Target, a MoaD/ThiS family protein from a Solirubrobacterales bacterium: MEVRIRLGSGIARFAKAPMLRLELPAGATVDDVYERLAAGHPELAPALRSALPVLRGVHVERGRQLAHGDEVALLAPVAGG

Starting antibody Fv: VH: QVQLQQSGAELVKPGASVKLSCKASGYTFTDYEINWVRQRPEQGLEWIGWIDSEFGYTQYNEKFKGKATLTTDTSSSTAYMQLSRLTSEDSAVYFCARDLDQPYLDYWGQGTLVTVSA VL: DIVMTQSPATLSVTPGDRVSLSCRASQSVKKYLHWYQQKSHESPRLLIKYANELASGIPSRFSGSGSGSDFTLSINSVEPEDVGVYYCQNYRLGTATFGAGTKLELK

Predicted structure:
């Protein structure tokens, strides 16, 4: 299945683009997104430690199962930033 | 019509270096990573490492650190692998293959034979 | 380090046979297990991705199953052009590991 990853501005400044695509196995979760990004984009790994996952405007747990066509936003925490 | 066209066979002496090329066509080069894989005679596949085509970030198999150096030239859509301090153990076919942010290799080059002759 | 163990090392078959090739990981790789076919003097070709998803252009006689640490590639009815070596591969956490391969040959 294909999902899109939108990087919030606090994270996107470390990436080549604010939007990424990932192909994931069926039944994959938000946790798989973090794993794939940390492994393939080591420049993002520190920011990913504190990134908050948002699906359709709602903060979700990393165990949340994803579906084809989902867009996951990864946002930097607003505190002290 | 994705293609990865690799450079021709190399015959080199022990201790030398060689630089292999992998020219990509039929897709947006900077959207994909290029992996390198070794196959020694009558043996299986060994993953060497990958390189991000746009930013040049790399990950290496520990076995090949110091042996292989991966680079790209985005203007020519070409990935390179330099192999240094060659020995007879480095005689093999070397493949390039692409992935989209991991985790599988969907298209492969034709391979480049490297022969290290003492 | 993850070790990928393939069995058998060689499988001799007759066209029309149903065959199964085994791949075992030393620890869980979830569904990040892929299969490749390499015919004599050719590059490897992706057959199966994510344990059980057929790659583009691959005949439906090929199928994959398993998750975690035990995986199977099946060929429902072997054809002469299926002769070659089949590799399983884990590619997870930014690193890849291939199994030693299973050689499929005709009797």
């Amino acid at each position: 299945m294909e999902v899109r990853i939108r990087l919030g501005s606090g994270i996107a400044r470390f990436a080549k683009a604010p939007m990424l695509r990932l192909e994931l196995p069926a039944g994959a979760t938000v946790d798989d997104v973090y794993e794939r990004l940390a492994a393939g984009h080591p420049e993002l790994a520190p920011a990913l430690r504190s990134a908050l996952p948002v699906l359709r405007g709602v903060h979700v747990e990393r165990g949340r199962q994803l579906a084809h066509g989902d867009e996951v936003a990864l946002l930097a925490p607003v505190a002290g930033g | 019509q994705v293609q990865l066209q690799q450079s021709g066979a190399e015959l080199v002496k022990p201790g030398a270096s060689v630089k292999l090329s992998c020219k990509a066509s039929g897709y947006t080069f900077t959207d994909y990573e290029i992996n390198w894989v070794r196959q020694r005679p009558e043996q299986g596949l060994e993953w060497i490492g990958w390189i991000d085509s746009e930013f040049g970030y790399t990950q290496y198999n520990e076995k090949f650190k110091g042996k292989a150096t991966l680079t790209t030239d985005t203007s020519s859509s070409t990935a390179y692998m330099q192999l240094s301090r060659l020995t007879s153990e480095d005689s093999a076919v070397y493949f390039c293959a692409r992935d989209l942010d991991q985790p599988y290799l969907d298209y492969w080059g034709q391979g480049t034979l490297v022969t290290v002759s003492a | 380090d993850i070790v990928m163990t393939q069995s058998p090392a060689t499988l001799s078959v007759t066209p029309g046979d149903r065959v199964s090739l085994s791949c075992r990981a030393s620890q869980s790789v979830k569904k990040y297990l892929h299969w490749y076919q390499q015919k004599s003097h050719e590059s490897p070709r992706l057959l199966i991705k994510y344990a059980n998803e057929l790659a583009s252009g691959i005949p439906s006689r090929f199928s994959g199953s398993g998750s975690g640490s035990d995986f199977t590639l099946s060929i429902n009815s072997v054809e002469p052009e299926d002769v070659g070596v089949y590799y399983c591969q884990n590619y997870r956490l930014g690193t890849a590991t291939f199994g030693a391969g299973t050689k499929l040959e005709l009797k």

Binder residues carry H: or L: for the heavy or light chain, each numbered sequentially, and target residues have no prefix. The site follows a strand from M19 to L24, with the K16 loop before it and P25 and A26 after it. Alongside lie E2, on another strand, and a helix presenting D32, E35, R36, A39 and G40. All structures and binding outcomes here are computed from modelled interfaces, not measured.

## Candidate 1: H:Y104G, L:R92K

The starting design is the first template. In CDR-H3, H:Y104 lies against E23 and hydrogen-bonds to it, while L:R92 in CDR-L3 forms a salt bridge with E35. Computed binding goes down sharply. No reliable pose emerges, so contacts cannot explain the loss, though glycine may make CDR-H3 too flexible.

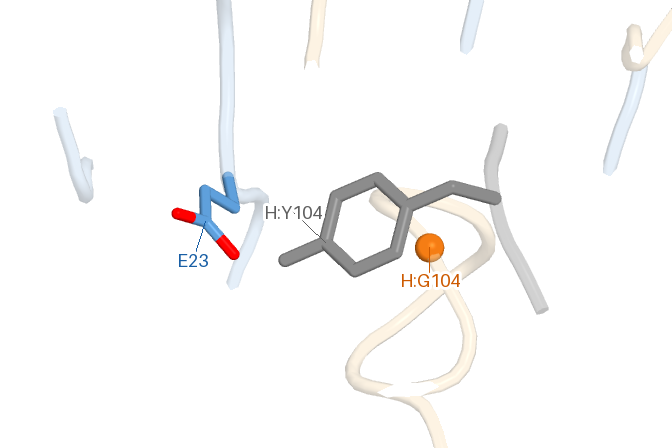
H:Y104G beside E23, with the old side chain gray, the new residue orange and the target blue. Only one of the repeated predictions is pictured each time, with dashes for its possible hydrogen bonds; some don't hold up in repeat predictions, and the text doesn't count them.

## Candidate 2: H:E54F, H:L100Y, L:Y50V, L:R92N

H:E54 pairs with K16, H:L100 grazes R36, and L:R92 pairs with E35. L:Y50 in CDR-L2 covers E23 through P25 and hydrogen-bonds to R36 and the E23 backbone. The candidate is predicted to bind far more weakly and cannot be placed with confidence. Removing two salt bridges and a broad aromatic contact together is plausibly too much.

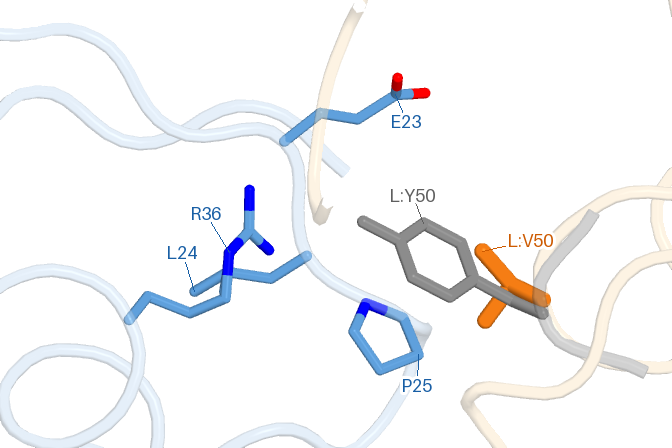
L:Y50V laid onto the template's pose, with E23, L24, P25 and R36.

## Candidate 3: H:F55Y, H:Y57H, H:D101S, L:Y91D

In CDR-H2, H:F55 rests on K16 and H:Y57 on E43. H:D101 touches L22, R36 and H41, while L:Y91 has no stable partner. Computed binding goes up, and this becomes the template.

The pose shifts. H:S101 hydrogen-bonds to the E23 backbone, L:D91 forms a salt bridge with R36, and H:Y55 and H:H57 both meet K16. H:E54 loses K16, while H:D31 pairs with R21. The new carboxylate by R36 probably helps, though no single substitution can take the credit.

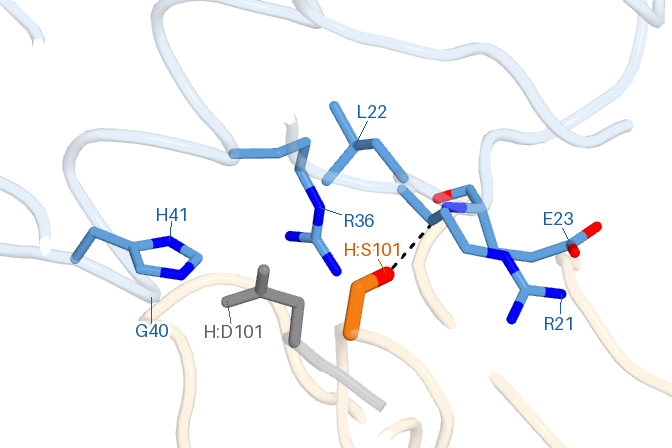
H:D101S among R21, L22, E23, R36, G40 and H41.

## Candidate 4: H:L100A, L:K30H, L:K31R, L:E53D

H:L100 now touches E2. In CDR-L1, L:K30 bridges to D32 and E35 and L:K31 rests on P25, while L:E53 in CDR-L2 hydrogen-bonds to the A26 backbone. Computed binding falls steeply, leaving no trustworthy pose. A mostly neutral histidine may be a poor partner for the helix's acids, and the shortened side chains may fall short of their contacts.

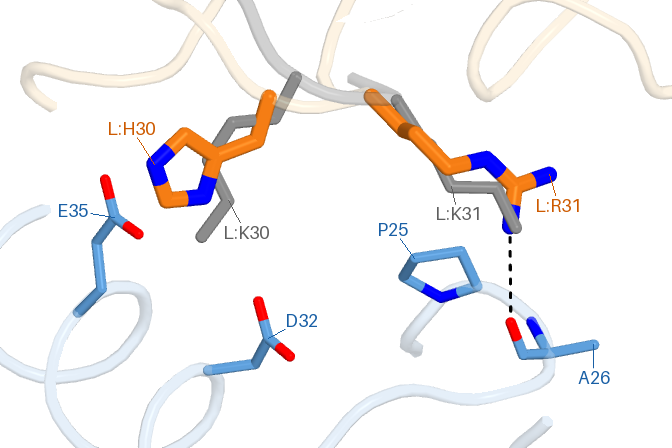
L:K31R and L:K30H with P25, A26, D32 and E35.

## Candidate 5: H:Y104N, L:K31R

H:Y104 leans on E23, and L:K31 on P25. This pair is predicted to bind more tightly and is carried forward. H:N104 hydrogen-bonds to E23, while L:R31 keeps P25 and adds a hydrogen bond to the A26 backbone, presumably through arginine's longer reach. Either substitution could account for the gain.

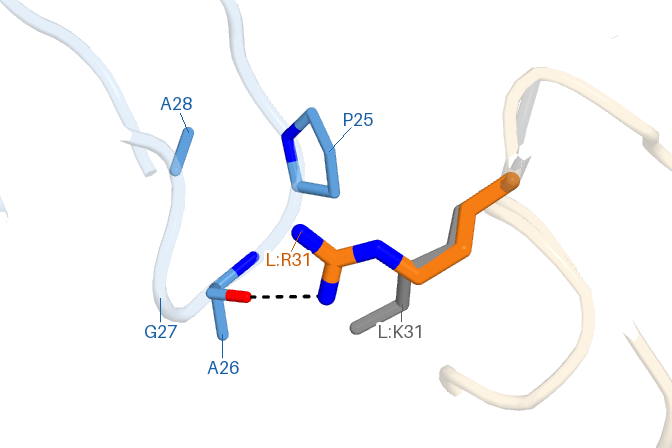
L:K31R beside the loop from P25 to A28.

## Candidate 6: H:Y55F, L:D91R

H:Y55 sits against K16 and A17, and L:D91 holds R36 through a salt bridge and a backbone hydrogen bond. Computed binding goes down a long way. Phenylalanine preserves the tyrosine's packing, whereas L:R91 retains only the backbone bond. The likelier cause is therefore the charge reversal, which sets one arginine beside another.

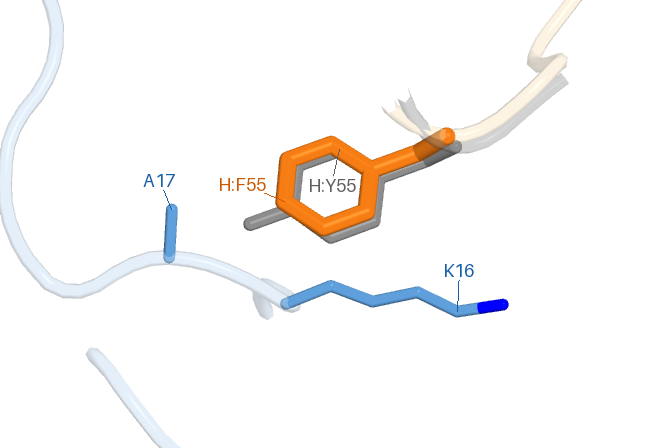
H:Y55F with K16 and A17.

## Candidate 7: H:D31Y, H:H57Y, H:L100R, H:N104H

H:D31 in CDR-H1 pairs with R21, H:H57 brushes E43, H:L100 contacts E2 and R21, and H:N104 bonds to E23. The prediction is for much weaker binding. H:H104 still bonds to E23 and H:R100 gains a salt bridge with E2, but both tyrosines make only marginal contact. R21 loses an acidic partner and acquires a positive neighbour, which probably outweighs the new bridge.

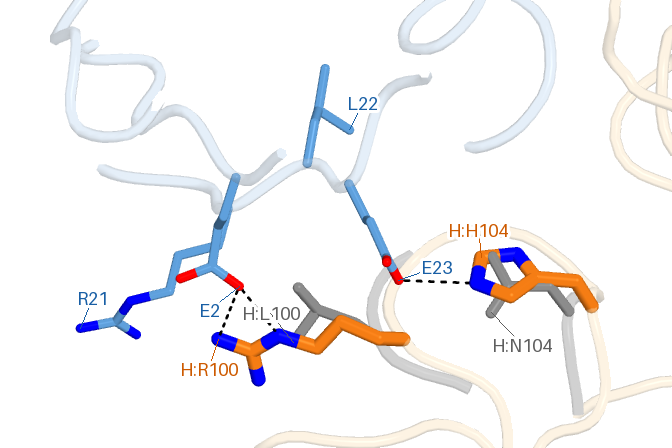
H:L100R and H:N104H with E2, R21, L22 and E23.

## Candidate 8: H:E33N, H:L100Y

H:E33 in CDR-H1 has no consistent contact, while H:L100 lies on E2 and R21. Computed binding goes up, and both substitutions join the template.

H:N33 hydrogen-bonds to R21. H:Y100 spreads over E2, R21, L22 and E23 and bonds to R21 through its backbone. The backbones of H:D31 and H:Y32 also engage R21, although the H:D31 salt bridge goes. Wider coverage of the strand and a polar enclosure for the arginine seem to repay that loss.

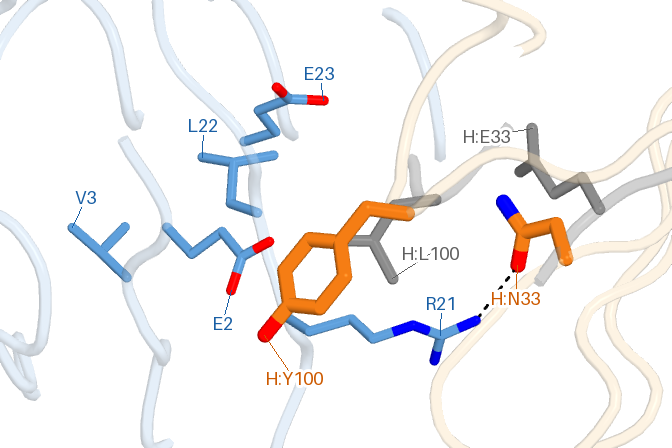
H:L100Y and H:E33N with E2, V3, R21, L22 and E23.

## Candidate 9: H:S53P, H:D99S, H:N104S, L:R92Y

Neither H:S53 nor H:D99 reliably reaches the target. H:N104 bonds to E23, and L:R92 pairs with E35. The candidate is predicted to bind more tightly and becomes the template.

The contacts do not readily explain this. H:P53 and H:S99 still lack partners, H:S104 only skims E23, and L:Y92 skims the helix, though H:H57 gains a hydrogen bond to the K16 backbone. Proline might stiffen CDR-H2, and removing the H:D99 charge might settle CDR-H3.

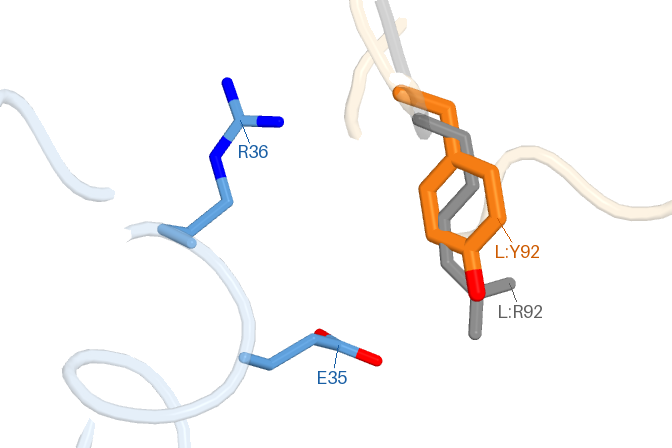
L:R92Y beside E35 and R36.

## Candidate 10: H:S101D, L:Y50D

H:S101 touches L22 and bonds to the E23 backbone, and L:Y50 spans E23, L24 and P25. Computed binding drops heavily. H:D101 keeps the hydrogen bond but brings its negative charge close to E23, while L:D50 reaches only P25. Repulsion and lost aromatic packing probably both contribute.

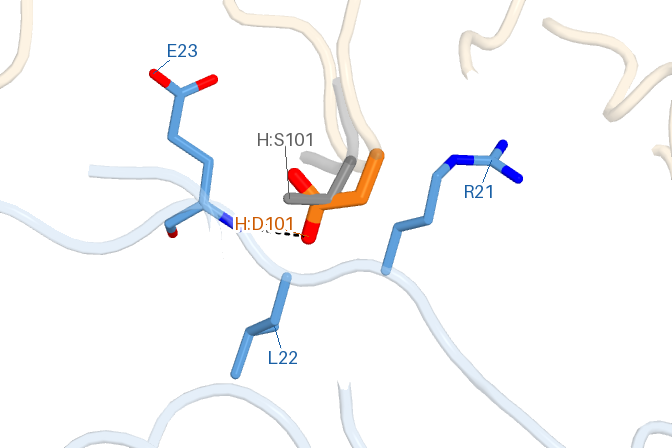
H:S101D with R21, L22 and E23.

## Candidate 11: H:Y32D, H:Y55K, H:Y100K, H:S104L

H:Y32 grazes E2 and R21, H:Y55 rests on A17 and P18, H:Y100 covers E2 and R21 through E23, and H:S104 skims E23. This candidate is predicted to bind far more weakly. H:K55 moves to K16, H:K100 retains only E23, and R21 loses its bonds to H:D31, H:N33 and H:D52. The aromatic rings may have been supporting the whole arrangement around R21.

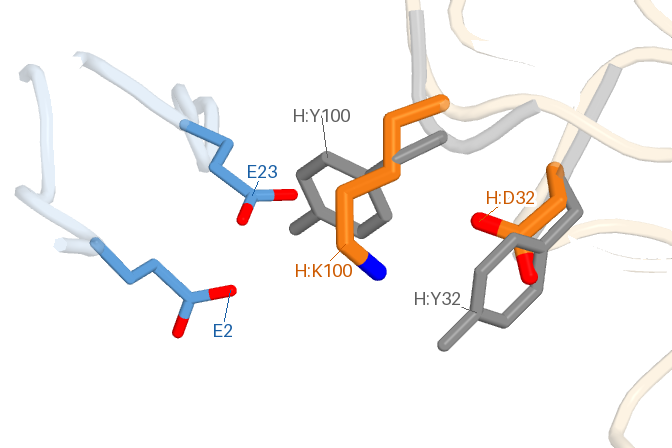
H:Y100K and H:Y32D with E2 and E23, the old binder laid onto the new pose.

## Candidate 12: H:Y32A, L:D91E

H:Y32 lightly touches E2 and R21, and L:D91 pairs with R36. Computed binding is essentially unchanged, so the template stays. Glutamate preserves both the salt bridge and the backbone bond to R36, suggesting that charge matters more than length here. The H:Y32 ring appears dispensable.

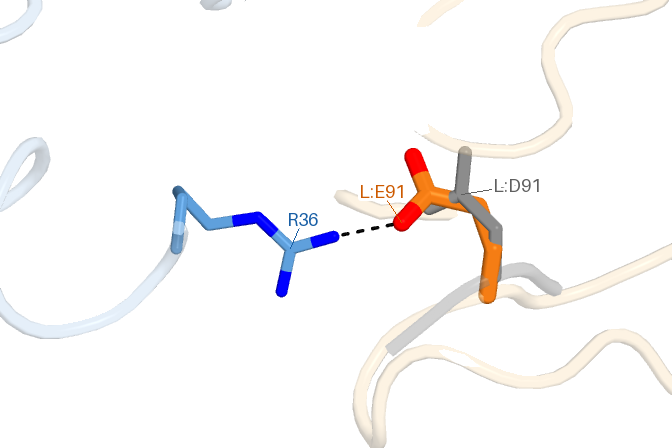
L:D91E beside R36.

## Candidate 13: H:S101D, L:D91Y

Both substitutions restore starting residues, replacing the serine at L22 and E23 and the aspartate at R36. Computed binding goes down markedly. L:Y91 makes no lasting contact, while H:D101 keeps the E23 backbone bond and takes up a salt bridge with R36. An acid supplied from CDR-H3 apparently cannot stand in for the one in CDR-L3, though the two effects are not separated.

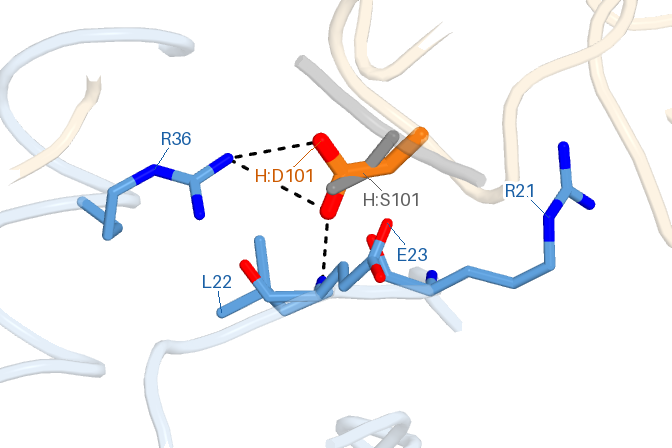
H:S101D with R21, L22, E23 and R36.

## Candidate 14: H:D31A, L:G94V

H:D31 bonds to R21 through its backbone, and L:G94 in CDR-L3 just reaches A39 and G40. Predicted binding holds about level, and neither substitution is kept. Alanine makes the same backbone bond, which needs no carboxylate. L:V94 adds packing against G40 and P42, perhaps offset by hydrogen bonds lost from H:H57 and H:Q102.

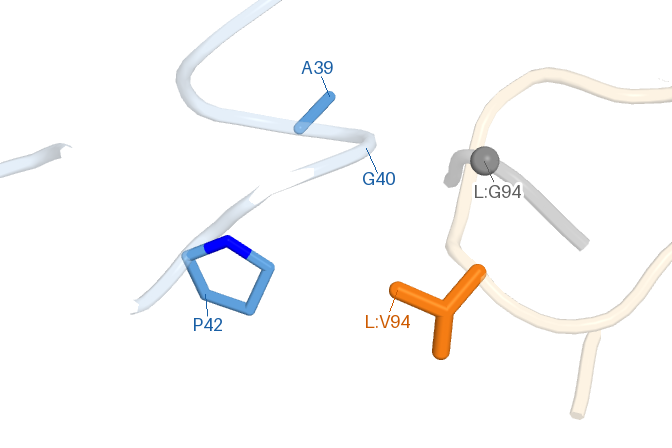
L:G94V with A39, G40 and P42.

## Candidate 15: H:N33E, L:Y32E

H:N33 hydrogen-bonds to R21, and L:Y32 in CDR-L1 lies against P25 and R36. Computed binding goes far down, and the pose is too uncertain to read. Both positions face arginines, so opposite charge alone seems insufficient. Glutamate lacks the tyrosine's flat surface and may also be repelled by D32 and E35.

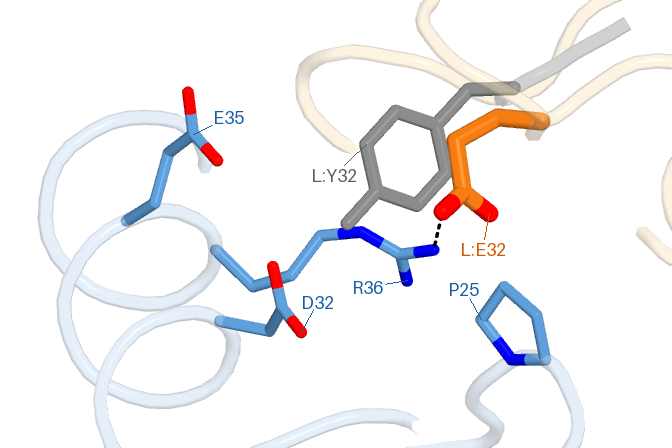
L:Y32E with P25, D32, E35 and R36.

## Candidate 16: H:D52E, H:S104Y, L:K30H, L:Y32W

H:D52 pairs with R21, H:S104 skims E23, L:K30 pairs with E35, and L:Y32 contacts P25 and R36. The candidate is predicted to bind much more weakly. Each position keeps its partners, but the E35 salt bridge becomes a hydrogen bond, and bonds to the backbones of A15, A26 and R36 disappear elsewhere. Lost charge and added bulk may together spoil the fit.

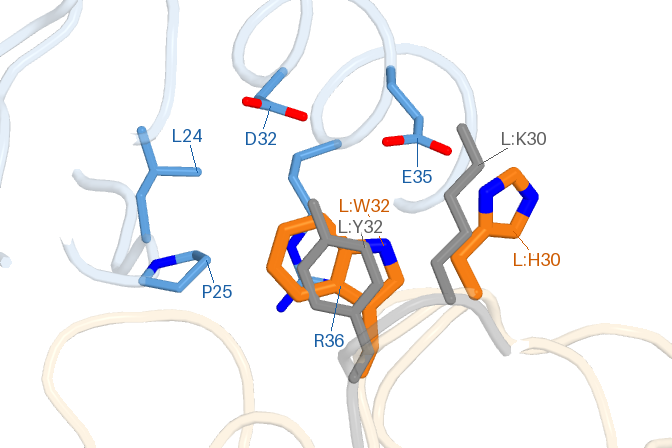
L:Y32W and L:K30H with L24, P25, D32, E35 and R36.

## What the target wants

The best design is candidate 9, predicted to bind far more tightly than the start: VH: QVQLQQSGAELVKPGASVKLSCKASGYTFTDYNINWVRQRPEQGLEWIGWIDPEYGHTQYNEKFKGKATLTTDTSSSTAYMQLSRLTSEDSAVYFCARSYSQPSLDYWGQGTLVTVSA VL: DIVMTQSPATLSVTPGDRVSLSCRASQSVKRYLHWYQQKSHESPRLLIKYANELASGIPSRFSGSGSGSDFTLSINSVEPEDVGVYYCQNDYLGTATFGAGTKLELK

It carries H:E33N, H:S53P, H:F55Y, H:Y57H, H:D99S, H:L100Y, H:D101S, H:Y104S, L:K31R, L:Y91D and L:R92Y.

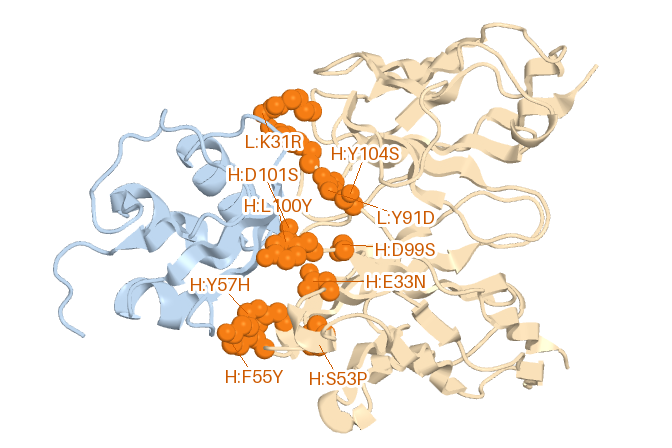
The final complex, with the target pale blue, the binder pale orange and side chains that differ from the start as orange spheres.

Substitutions always came in groups, so preferences at single positions remain inferences. Along the strand, the predictions favor tyrosines at H:100 and L:50 and a small, neutral serine at H:101. They favor surrounding R21 with acceptors: H:N33, the acids H:D52 and H:E54, and nearby backbone. H:Y55 and H:H57 cover the neighbouring stretch from A15 to P18.

At the helix, they favor an acid of either length at L:91 for R36, lysine at L:30 for E35, and tyrosine at L:32 against P25 and R36, with L:R31 reaching the A26 backbone.

Predicted binding suffers in candidates that put positive charge at H:100 or L:91, return an acid to H:101, place glycine at H:104, swap L:K30 for histidine, or replace the tyrosines at H:100, L:32 or L:50.